# Side-chain swaps in a minibinder against a KilA-N domain protein

The target is a bacterial KilA-N DNA-binding domain-containing protein.

Target sequence: MNQSISAVEEKIVNKIYFIRNKKVMIDRDLAELYGVETRVLNQAVKRNCSRFPEDFMFQLTKPEFENWKSQIVISNSEKMGLRKAPLAFTEQGIAMLSSVLNSDQAIQVNIQIMRIFTKVREMLADTMSLRLEIEEIKKKLGNHDKNIELVFSYLDELISQKENRTERRKIGYKQSGS

Starting minibinder: MSDDDDDEELYLEQIAQFAAKLYVLALSNGYDEETTDRFIKLMQLMMLSAIASGNPEAIPKIYDAFADFVRRRRRRQ

Computed backbone of the complex, before any changes:
């Protein structure tokens, strides 16, 4: 079983946006992941528009489009080329895309996209569970800036302990200079 | 529905997305799942604390700090 994360999964997780209280991906990002031009993807969707009700796919409004552009890092020439608001696809819309693109690459990419959406859903459930405990945690943690420093000090210790255990087959300990 | 309730829902979704991003990032940098889950839980708690303290703008800064920590390779060969 593969326990490593692929470069595709890193691209996917960084291309999920929250628009209209929905997790979505944008047509140009999906087209890139599928290895097709955005025009090709949009034409396939148009030919199959009955498969994409409004809760599967919608076009960004002007304010949503401007807000989305402010979040991404692109060149000025690319921004000038983005005159039309893109289509946004929900998880259900993305699942439907595999049926209209009909390629092995789209199927493989969609499986990975669905796994990432599932992970986001799991993280939401975890976050909501932790929220119920926030009052007690807030009292213990105090100022969040100080808590960041404490957390990273703790994480540094944890990582160092793992490395030292790997080296501690022999009796004793290492005293090399810092 | 009040604007405060809508804002909280948006922040919870934002935290979930950052948690998924950290999950993928930590695994890609060689951390095991148990250590990764501990990183994520700590980050989620700090982000929730920021919301409760009226500082939701700290959420992406907290993510950046965790992402920077994960990207630092501390492994010995």
């Amino acid at each position: 079983m593969n326990q490593s994360i692929s470069a595709v999964e890193e691209k996917i997780v960084n291309k999920i946006y929250f628009i209209r209280n929905k997790k979505v991906m944008i047509d140009r990002d999906l087209a890139e992941l599928y290895g097709v031009e955005t025009r090709v993807l949009n034409q396939a969707v148009k030919r199959n528009c009955s498969r994409f009700p409004e809760d599967f796919m919608f076009q960004l409004t002007k304010p949503e489009f401007e807000n989305w552009k402010s979040q991404i890092v692109i060149s000025n020439s690319e921004k000038m080329g983005l005159r039309k608001a893109p289509l946004a696809f929900t998880e259900q819309g993305i699942a439907m895309l595999s049926s209209v693109l009909n390629s092995d690459q789209a199927i493989q990419v969609n499986i990975q996209i669905m796994r990432i959406f599932t992970k986001v859903r799991e993280m939401l459930a975890d976050t909501m569970s932790l929220r119920l405990e926030i009052e007690e945690i807030k009292k213990k943690l105090g100022n969040h800036d100080k808590n960041i420093e404490l957390v990273f000090s703790y994480l540094d210790e944890l990582i160092s302990q793992k490395e030292n255990r790997t080296e501690r087959r022999k009796i004793g300990y290492k005293q090399s200079g810092s | 529905m009040s604007d405060d309730d809508d804002d909280e829902e948006l922040y919870l979704e934002q935290i979930a997305q950052f948690a998924a991003k950290l999950y993928v990032l930590a695994l890609s940098n060689g951390y095991d799942e148990e250590t990764t889950d501990r990183f994520i839980k700590l980050m989620q708690l700090m982000m929730l604390s920021a919301i409760a303290s009226g500082n939701p703008e700290a959420i992406p800064k907290i993510y950046d700090a965790f992402a920077d920590f994960v990207r630092r390779r501390r492994r010995r060969q």

All structures and binding effects described here come from a prediction model, not from laboratory measurement.

## 1. Mutant p.Gln17Leu + p.Asp37Arg

In the starting binder, Gln17 on helix 1 only grazes target Ile16, Phe18, Lys23 and Val120, while Asp37 on helix 2 makes no lasting contact. With both swaps, predicted binding is much stronger, and this mutant becomes the template.

Leu17 settles against target Ile16 and Phe18, and binder Leu10 gains target Asn21. Arg37 lies near the similarly charged target Lys119. Matching a hydrophobic patch with leucine is a plausible source of the gain, though neither swap is tested alone.

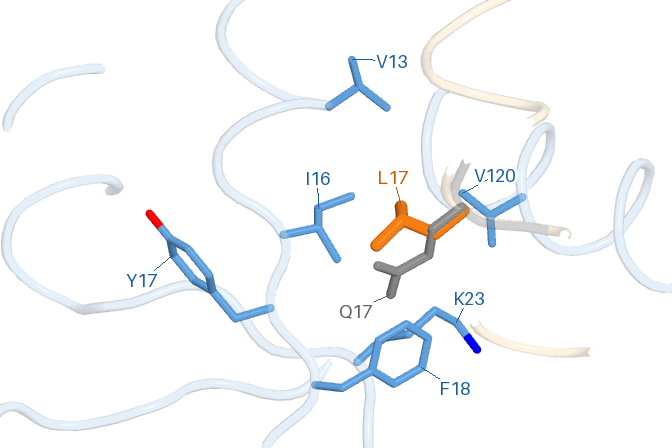
The p.Gln17Leu swap near target Ile16, Phe18, Lys23 and Val120, with the old side chain gray, the new one orange and target residues blue. Dashes in these pictures mark polar contacts in a single prediction; some don't hold up in repeat predictions, and the text doesn't count them.

## 2. Mutant p.Leu25Lys + p.Gln44Arg

Binder Leu25 on helix 1 brushes target Glu10, and Gln44 on helix 2 hydrogen-bonds to target Thr127. The mutant badly underperforms the template in silico.

Lys25 forms a salt bridge with target Glu10, and Arg44 forms one with target Asp126 while keeping the Thr127 bond. These contacts look favorable and do not explain the loss.

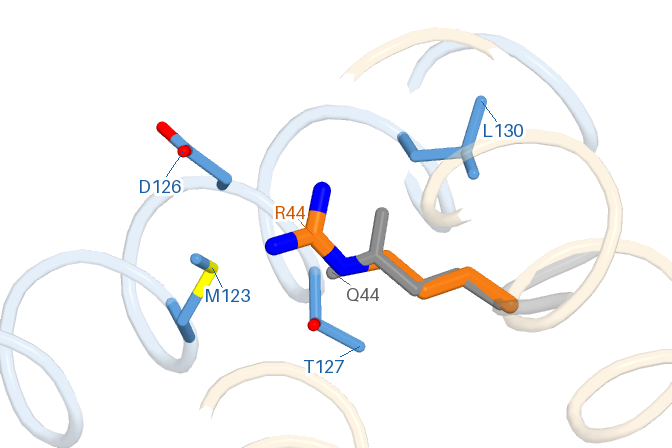
The p.Gln44Arg swap near target Met123, Asp126, Thr127 and Leu130.

## 3. Mutant p.Val24Thr + p.Ser28Pro

On binder helix 1, Val24 rests against target Glu9, Glu10 and Val13, and Ser28 skims target Ser6 and Glu10. This mutant is less likely to bind, by the model, so the template stays.

The binder shifts, Thr24 retains only target Val13, and Pro28 just reaches target Ser6. Threonine's polarity may weaken the packing, and proline may disturb the helix.

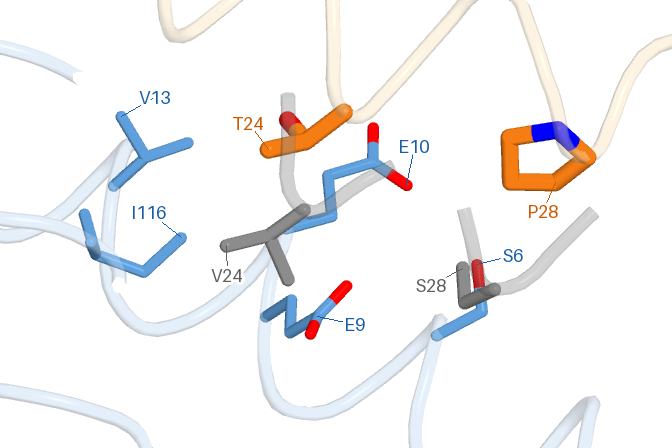
The p.Val24Thr + p.Ser28Pro swaps near target Ser6, Glu9, Glu10 and Val13.

## 4. Mutant p.Val24Asn + p.Arg37Met

Binder Val24 contacts target Glu9, Glu10 and Val13, while Arg37 sits near target Lys119. Predicted binding is weaker than the template's.

Asn24 keeps valine's neighbors and Met37 meets target Met123, but the binder moves and its Leu10 leaves target Asn21. Removing the like-charge pairing is not enough here, perhaps because an amide is a poor partner for target Val13.

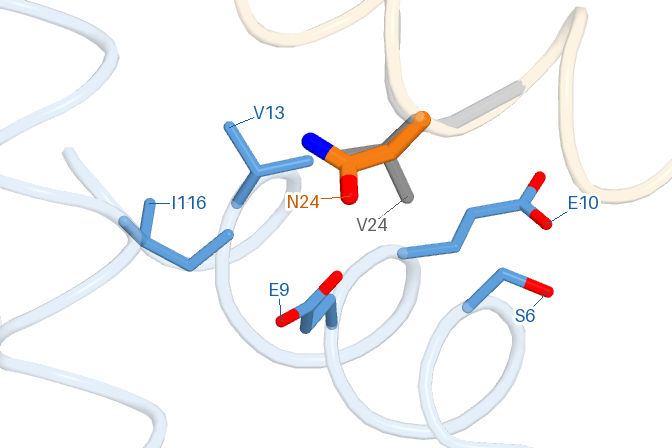
The p.Val24Asn swap near target Glu9, Glu10 and Val13.

## 5. Mutant p.Leu10Lys + p.Leu17Glu

Both leucines belong to binder helix 1, with Leu10 against target Asn21 and Leu17 against target Ile16 and Phe18. Replacing them is predicted to destabilize the complex severely.

Lys10 finds no stable partner, and Glu17 only grazes target Phe18 and Val120. Like the original glutamine, glutamate seems too polar to engage this patch, although the loss of Leu10 may also matter.

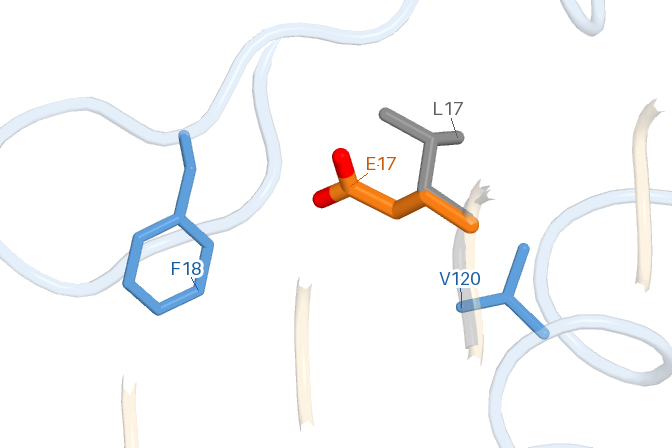
The p.Leu17Glu swap near target Phe18 and Val120.

## 6. Mutant p.Ala16Ile + p.Leu45Tyr

Binder Ala16 on helix 1 nestles against target Met123 and Leu124, and Leu45 on helix 2 touches target Leu130. By the model, the mutant is far less likely to bind.

The model cannot place it reliably, so its contacts are unknown. Both side chains grow, and crowding, particularly where only a methyl group sat, is a reasonable guess.

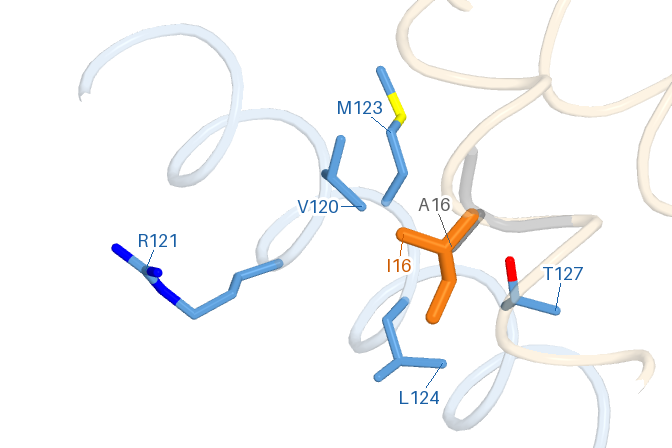
The p.Ala16Ile swap laid onto the template's pose, near target Val120, Met123, Leu124 and Thr127.

## 7. Mutant p.Glu13Ala + p.Tyr23Arg

On binder helix 1, Glu13 forms a salt bridge with target Lys23 and touches target Phe18 and Leu124. Binder Tyr23 lies along target Lys119 and Met123. Predicted binding comes out much weaker.

Ala13 keeps only target Phe18. Arg23 preserves tyrosine's neighbors but brings positive charge beside target Lys119. Losing an attraction while adding a repulsion probably accounts for the drop.

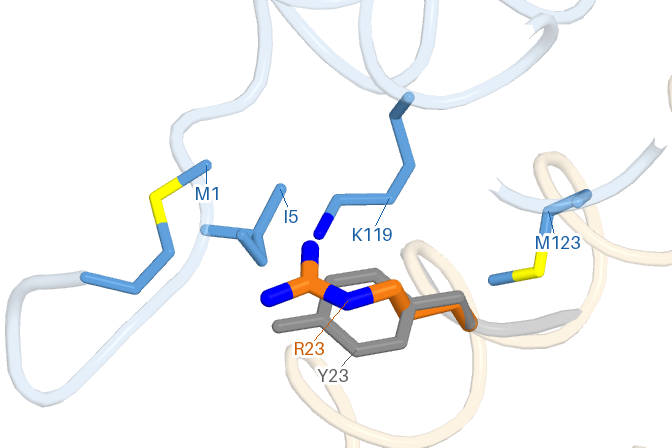
The p.Tyr23Arg swap near target Lys119 and Met123.

## 8. Mutant p.Ala19Val + p.Leu48Val

Binder Ala19 on helix 1 faces target Met123, and Leu48 on helix 2 spans target Thr127, Leu130 and Arg131. In silico, the double valine underperforms by a wide margin.

Val19 still meets target Met123. Val48 touches target Arg131 and Ile134 but loses Thr127 and Leu130. Valine may fit these sites poorly, and its branching next to the backbone is less favorable in helices.

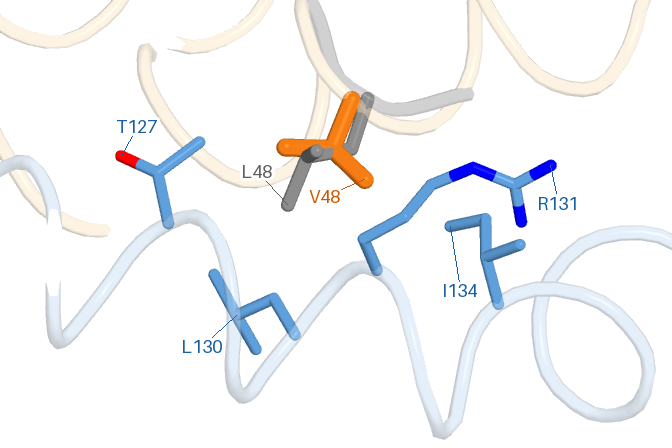
The p.Leu48Val swap near target Thr127, Leu130, Arg131 and Ile134.

## 9. Mutant p.Ile15Asn + p.Gln44Ile

Target Thr127 is held between binder Ile15 on helix 1, which leans on it, and Gln44 on helix 2, which hydrogen-bonds to it. The swaps are predicted to destabilize the complex greatly.

Asn15 scarcely reaches the threonine. Ile44 contacts target Thr127 and Leu130 but cannot make the side-chain hydrogen bond. Threonine offers both a methyl and a hydroxyl, and the template's arrangement apparently serves them better.

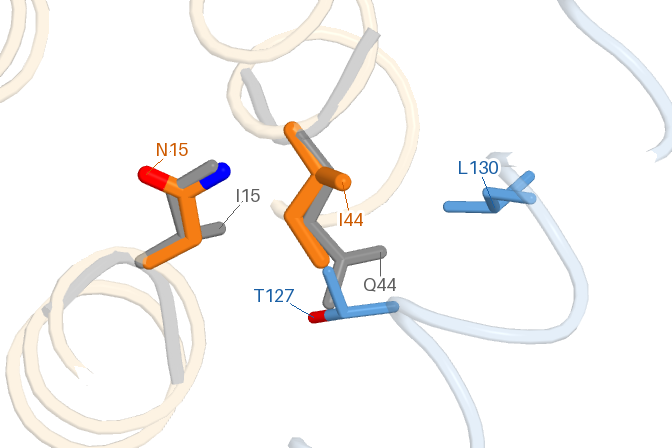
The p.Ile15Asn + p.Gln44Ile swaps near target Thr127 and Leu130.

## 10. Mutant p.Gln14Val + p.Ile40Phe

Binder Gln14 on helix 1 lightly touches target Phe18, and Ile40 on helix 2 sits against target Met123. The model makes this mutant less likely to bind than the template.

Val14 engages target Phe18 and Phe40 keeps Met123, but the binder repositions and its Glu8 stops resting on target Arg131. The ring may fit less well than isoleucine, though the contacts leave this open.

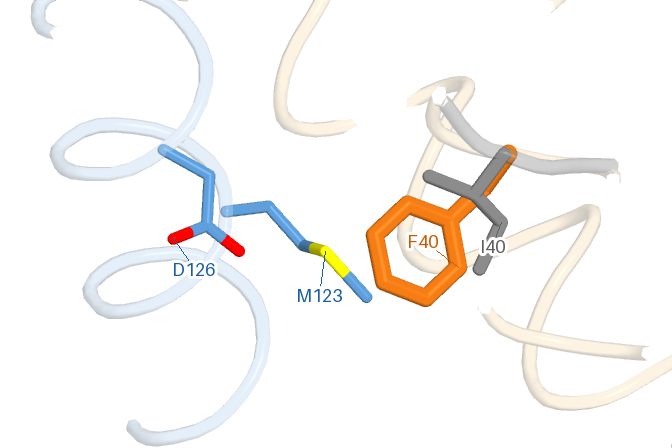
The p.Ile40Phe swap near target Met123 and Asp126.

## 11. Mutant p.Ala16Met + p.Ile40Ala

Binder Ala16 and Ile40 both contact target Met123, and Ala16 also meets target Leu124. Predicted binding is far weaker.

No dependable arrangement of the complex emerges. This happens with both isoleucine and methionine at binder position 16, suggesting little spare room there, although trimming Ile40 could contribute.

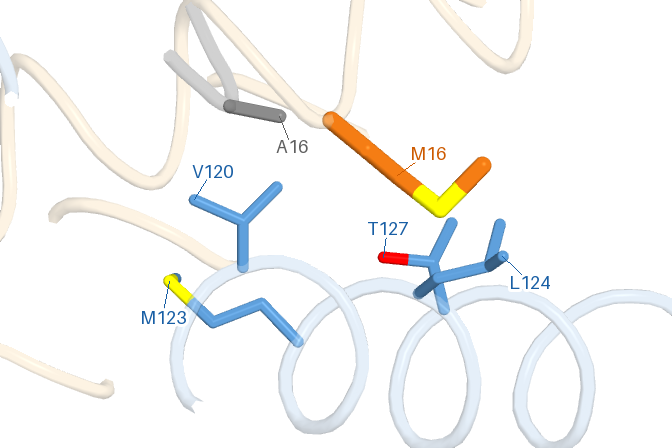
The p.Ala16Met swap near target Val120, Met123, Leu124 and Thr127.

## 12. Mutant p.Ala20Leu + p.Leu48Phe

Binder Ala20 on helix 1 touches target Val120, while Leu48 covers target Thr127, Leu130 and Arg131. The mutant heavily underperforms in silico.

Leu20 extends to target Val13, Lys119 and Met123, and Phe48 adds target Ile134. However, binder Tyr23 loses target Lys119, and binder Ile40 loses target Met123. The added bulk seems to make contacts at its neighbors' expense.

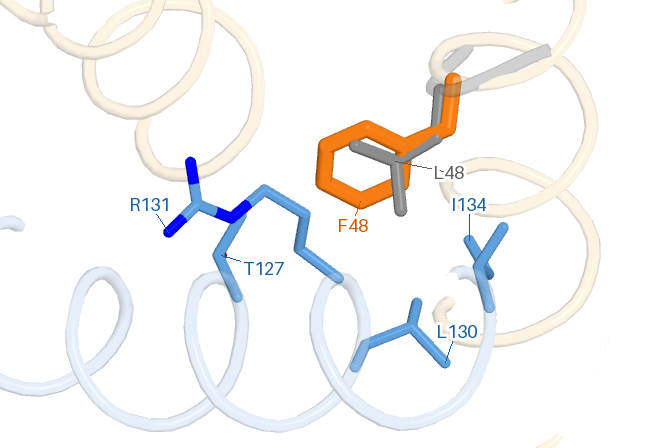
The p.Leu48Phe swap near target Thr127, Leu130, Arg131 and Ile134.

## 13. Mutant p.Ala19Lys + p.Val24Ile

Binder Ala19 rests on target Met123, and Val24 on target Glu9, Glu10 and Val13. Together the swaps leave the binder much less likely to bind, by the model.

Ile24 keeps the same partners, and Lys19 adds hydrogen bonds to target Thr127 and the Met123 backbone. The contacts offer no clear explanation, though confining a charge beside methionine may be costly.

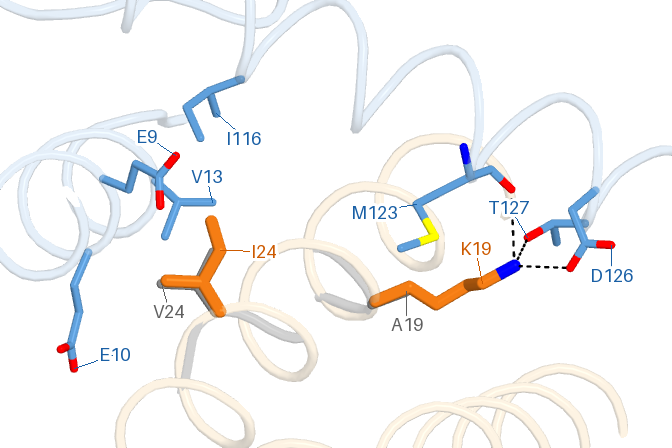
The p.Ala19Lys + p.Val24Ile swaps near target Glu9, Glu10, Val13, Met123 and Thr127.

## 14. Mutant p.Ala19Gly + p.Ala20Leu

These adjacent binder alanines touch target Met123 and Val120, respectively. A large destabilization of the complex is predicted.

Gly19 nearly loses target Met123, while Leu20 spreads across target Val13, Lys119 and Val120. The binder shifts, and its Tyr23 leaves target Lys119 and Met123. Both Leu20 mutants disturb Tyr23, hinting that leucine is too large here. Glycine may also loosen the helix.

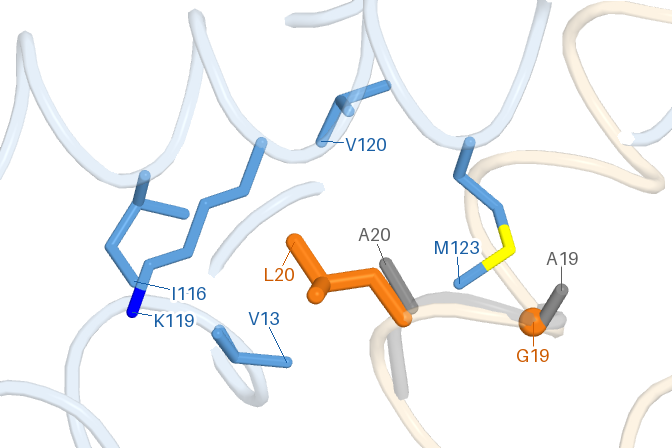
The p.Ala19Gly + p.Ala20Leu swaps near target Val13, Lys119, Val120 and Met123.

## 15. Mutant p.Leu12Asp + p.Ile40Met

Binder Leu12 on helix 1 lies against target Arg131, and Ile40 against target Met123. Relative to the template, predicted binding is much weaker.

Asp12 forms a salt bridge with target Arg131 and touches Thr127, and Met40 keeps target Met123, but the binder changes position. The charge pair may not repay the lost hydrophobic surface, or flexible methionine may be a poorer brace than isoleucine.

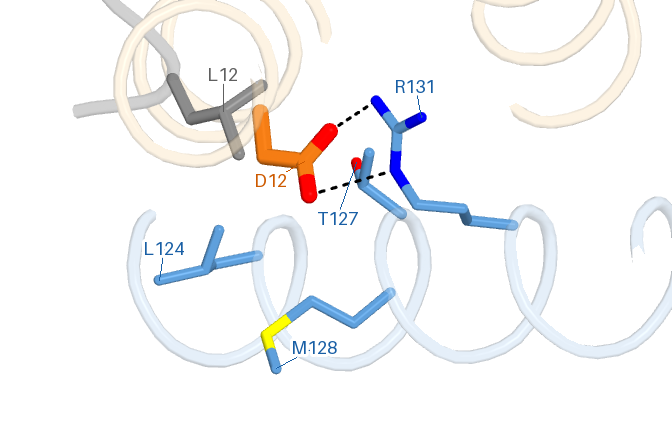
The p.Leu12Asp swap near target Leu124, Thr127, Met128 and Arg131.

## 16. Mutant p.Phe39Leu + p.Ala52Leu

Neither Phe39 nor Ala52, both on binder helix 2, makes a consistent target contact. This mutant outperforms the template in silico and replaces it.

Leu52 reaches target Ile134, while Leu39 remains out of contact. Binder Glu8 and Leu12 no longer rest against target Arg131. Extending the hydrophobic interface at its edge is the likely benefit, but Leu39 could help within the binder's own fold.

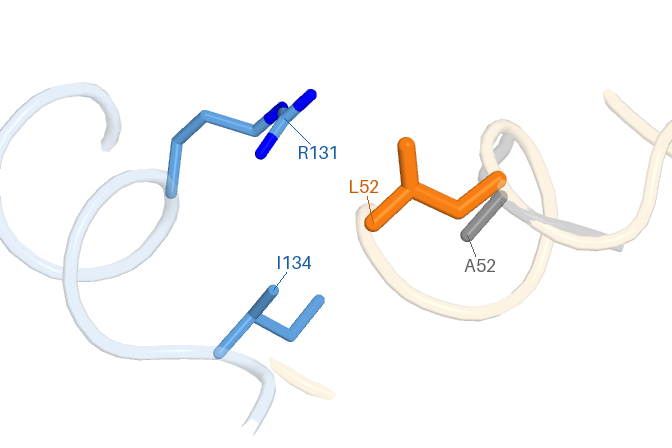
The p.Ala52Leu swap near target Arg131 and Ile134.

## 17. Mutant p.Val24Pro + p.Leu52Glu

In the new template, Val24 contacts target Glu9, Glu10 and Val13, and Leu52 contacts target Ile134. The pair of swaps is predicted to destabilize the complex sharply.

Pro24 touches target Ile5 and Glu10 but loses Val13. Glu52 gives up target Ile134 for a salt bridge with Lys138, close to the similarly charged target Glu135. Lost hydrophobic contacts and a proline within helix 1 are both plausible causes.

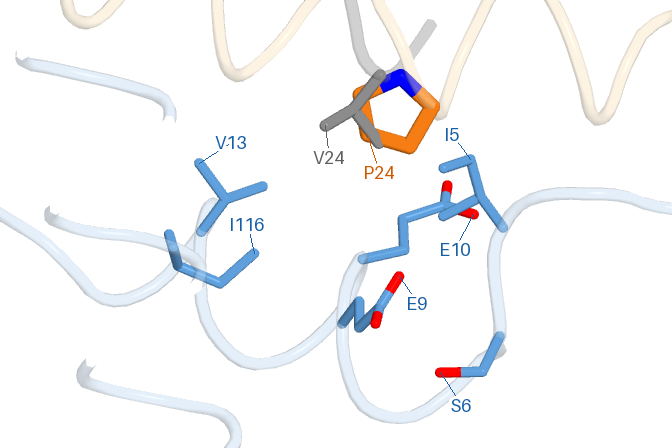
The p.Val24Pro swap near target Ile5, Glu9, Glu10 and Val13.

## 18. Mutant p.Ala20Ser + p.Leu52Ala

Binder Ala20 sits against target Val120, and Leu52 against target Ile134. The mutant is far less likely to bind, by the model, and the template is kept.

Ser20 still touches target Val120, but Ala52 only brushes target Lys138, and binder Leu17 loses target Phe18. Undoing the Ile134 contact probably hurts, and a hydroxyl may be unwelcome beside valine.

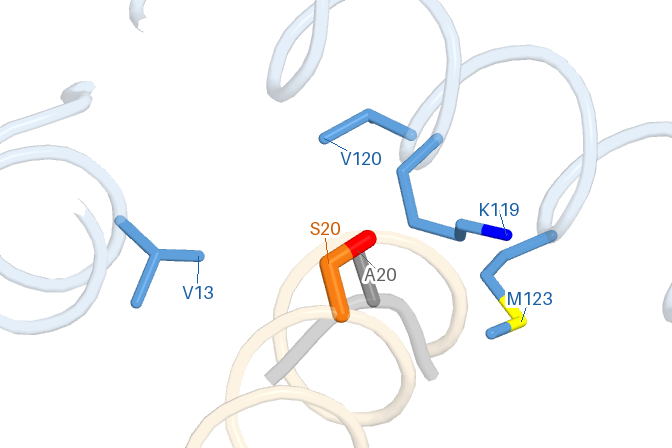
The p.Ala20Ser swap near target Val13, Lys119, Val120 and Met123.

## The final design

The best design is mutant 16, carrying p.Gln17Leu + p.Asp37Arg + p.Phe39Leu + p.Ala52Leu. Its predicted binding is much stronger than the starting binder's, and its interface is modelled with confidence. In that complex, binder Arg37 forms a salt bridge with target Glu122, which may offset its closeness to target Lys119.

Final sequence: MSDDDDDEELYLEQIALFAAKLYVLALSNGYDEETTRRLIKLMQLMMLSAILSGNPEAIPKIYDAFADFVRRRRRRQ

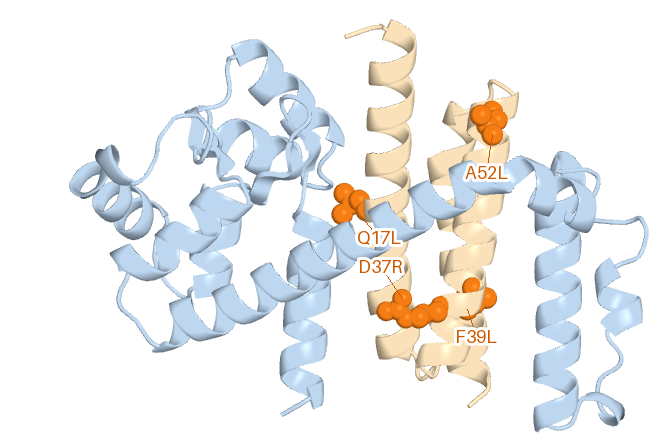
The final complex, with the target pale blue, the binder pale orange and side chains that differ from the start as orange spheres.

## What the target wants from a binder

The predictions favor two binder helices covering a largely hydrophobic surface centered on target Val120, Met123, Leu124 and Thr127. Because swaps come in pairs, preferences at single positions are inferences.

At the center, the model favors alanine at binder positions 16, 19 and 20, surrounded by Ile15, Tyr23, Ile40 and Leu48. Toward the edges it favors moderately sized hydrophobic side chains: Leu17 for target Ile16 and Phe18, Val24 for target Val13, and Leu52 for target Ile134. The polar contacts to preserve are binder Glu13 with target Lys23 and binder Gln44 with target Thr127.

The predictions argue against enlarging the central alanines, placing proline or glycine in helix 1, and trading hydrophobic contacts for charges. Extra salt bridges or additional neighbors do not by themselves make predicted binding stronger.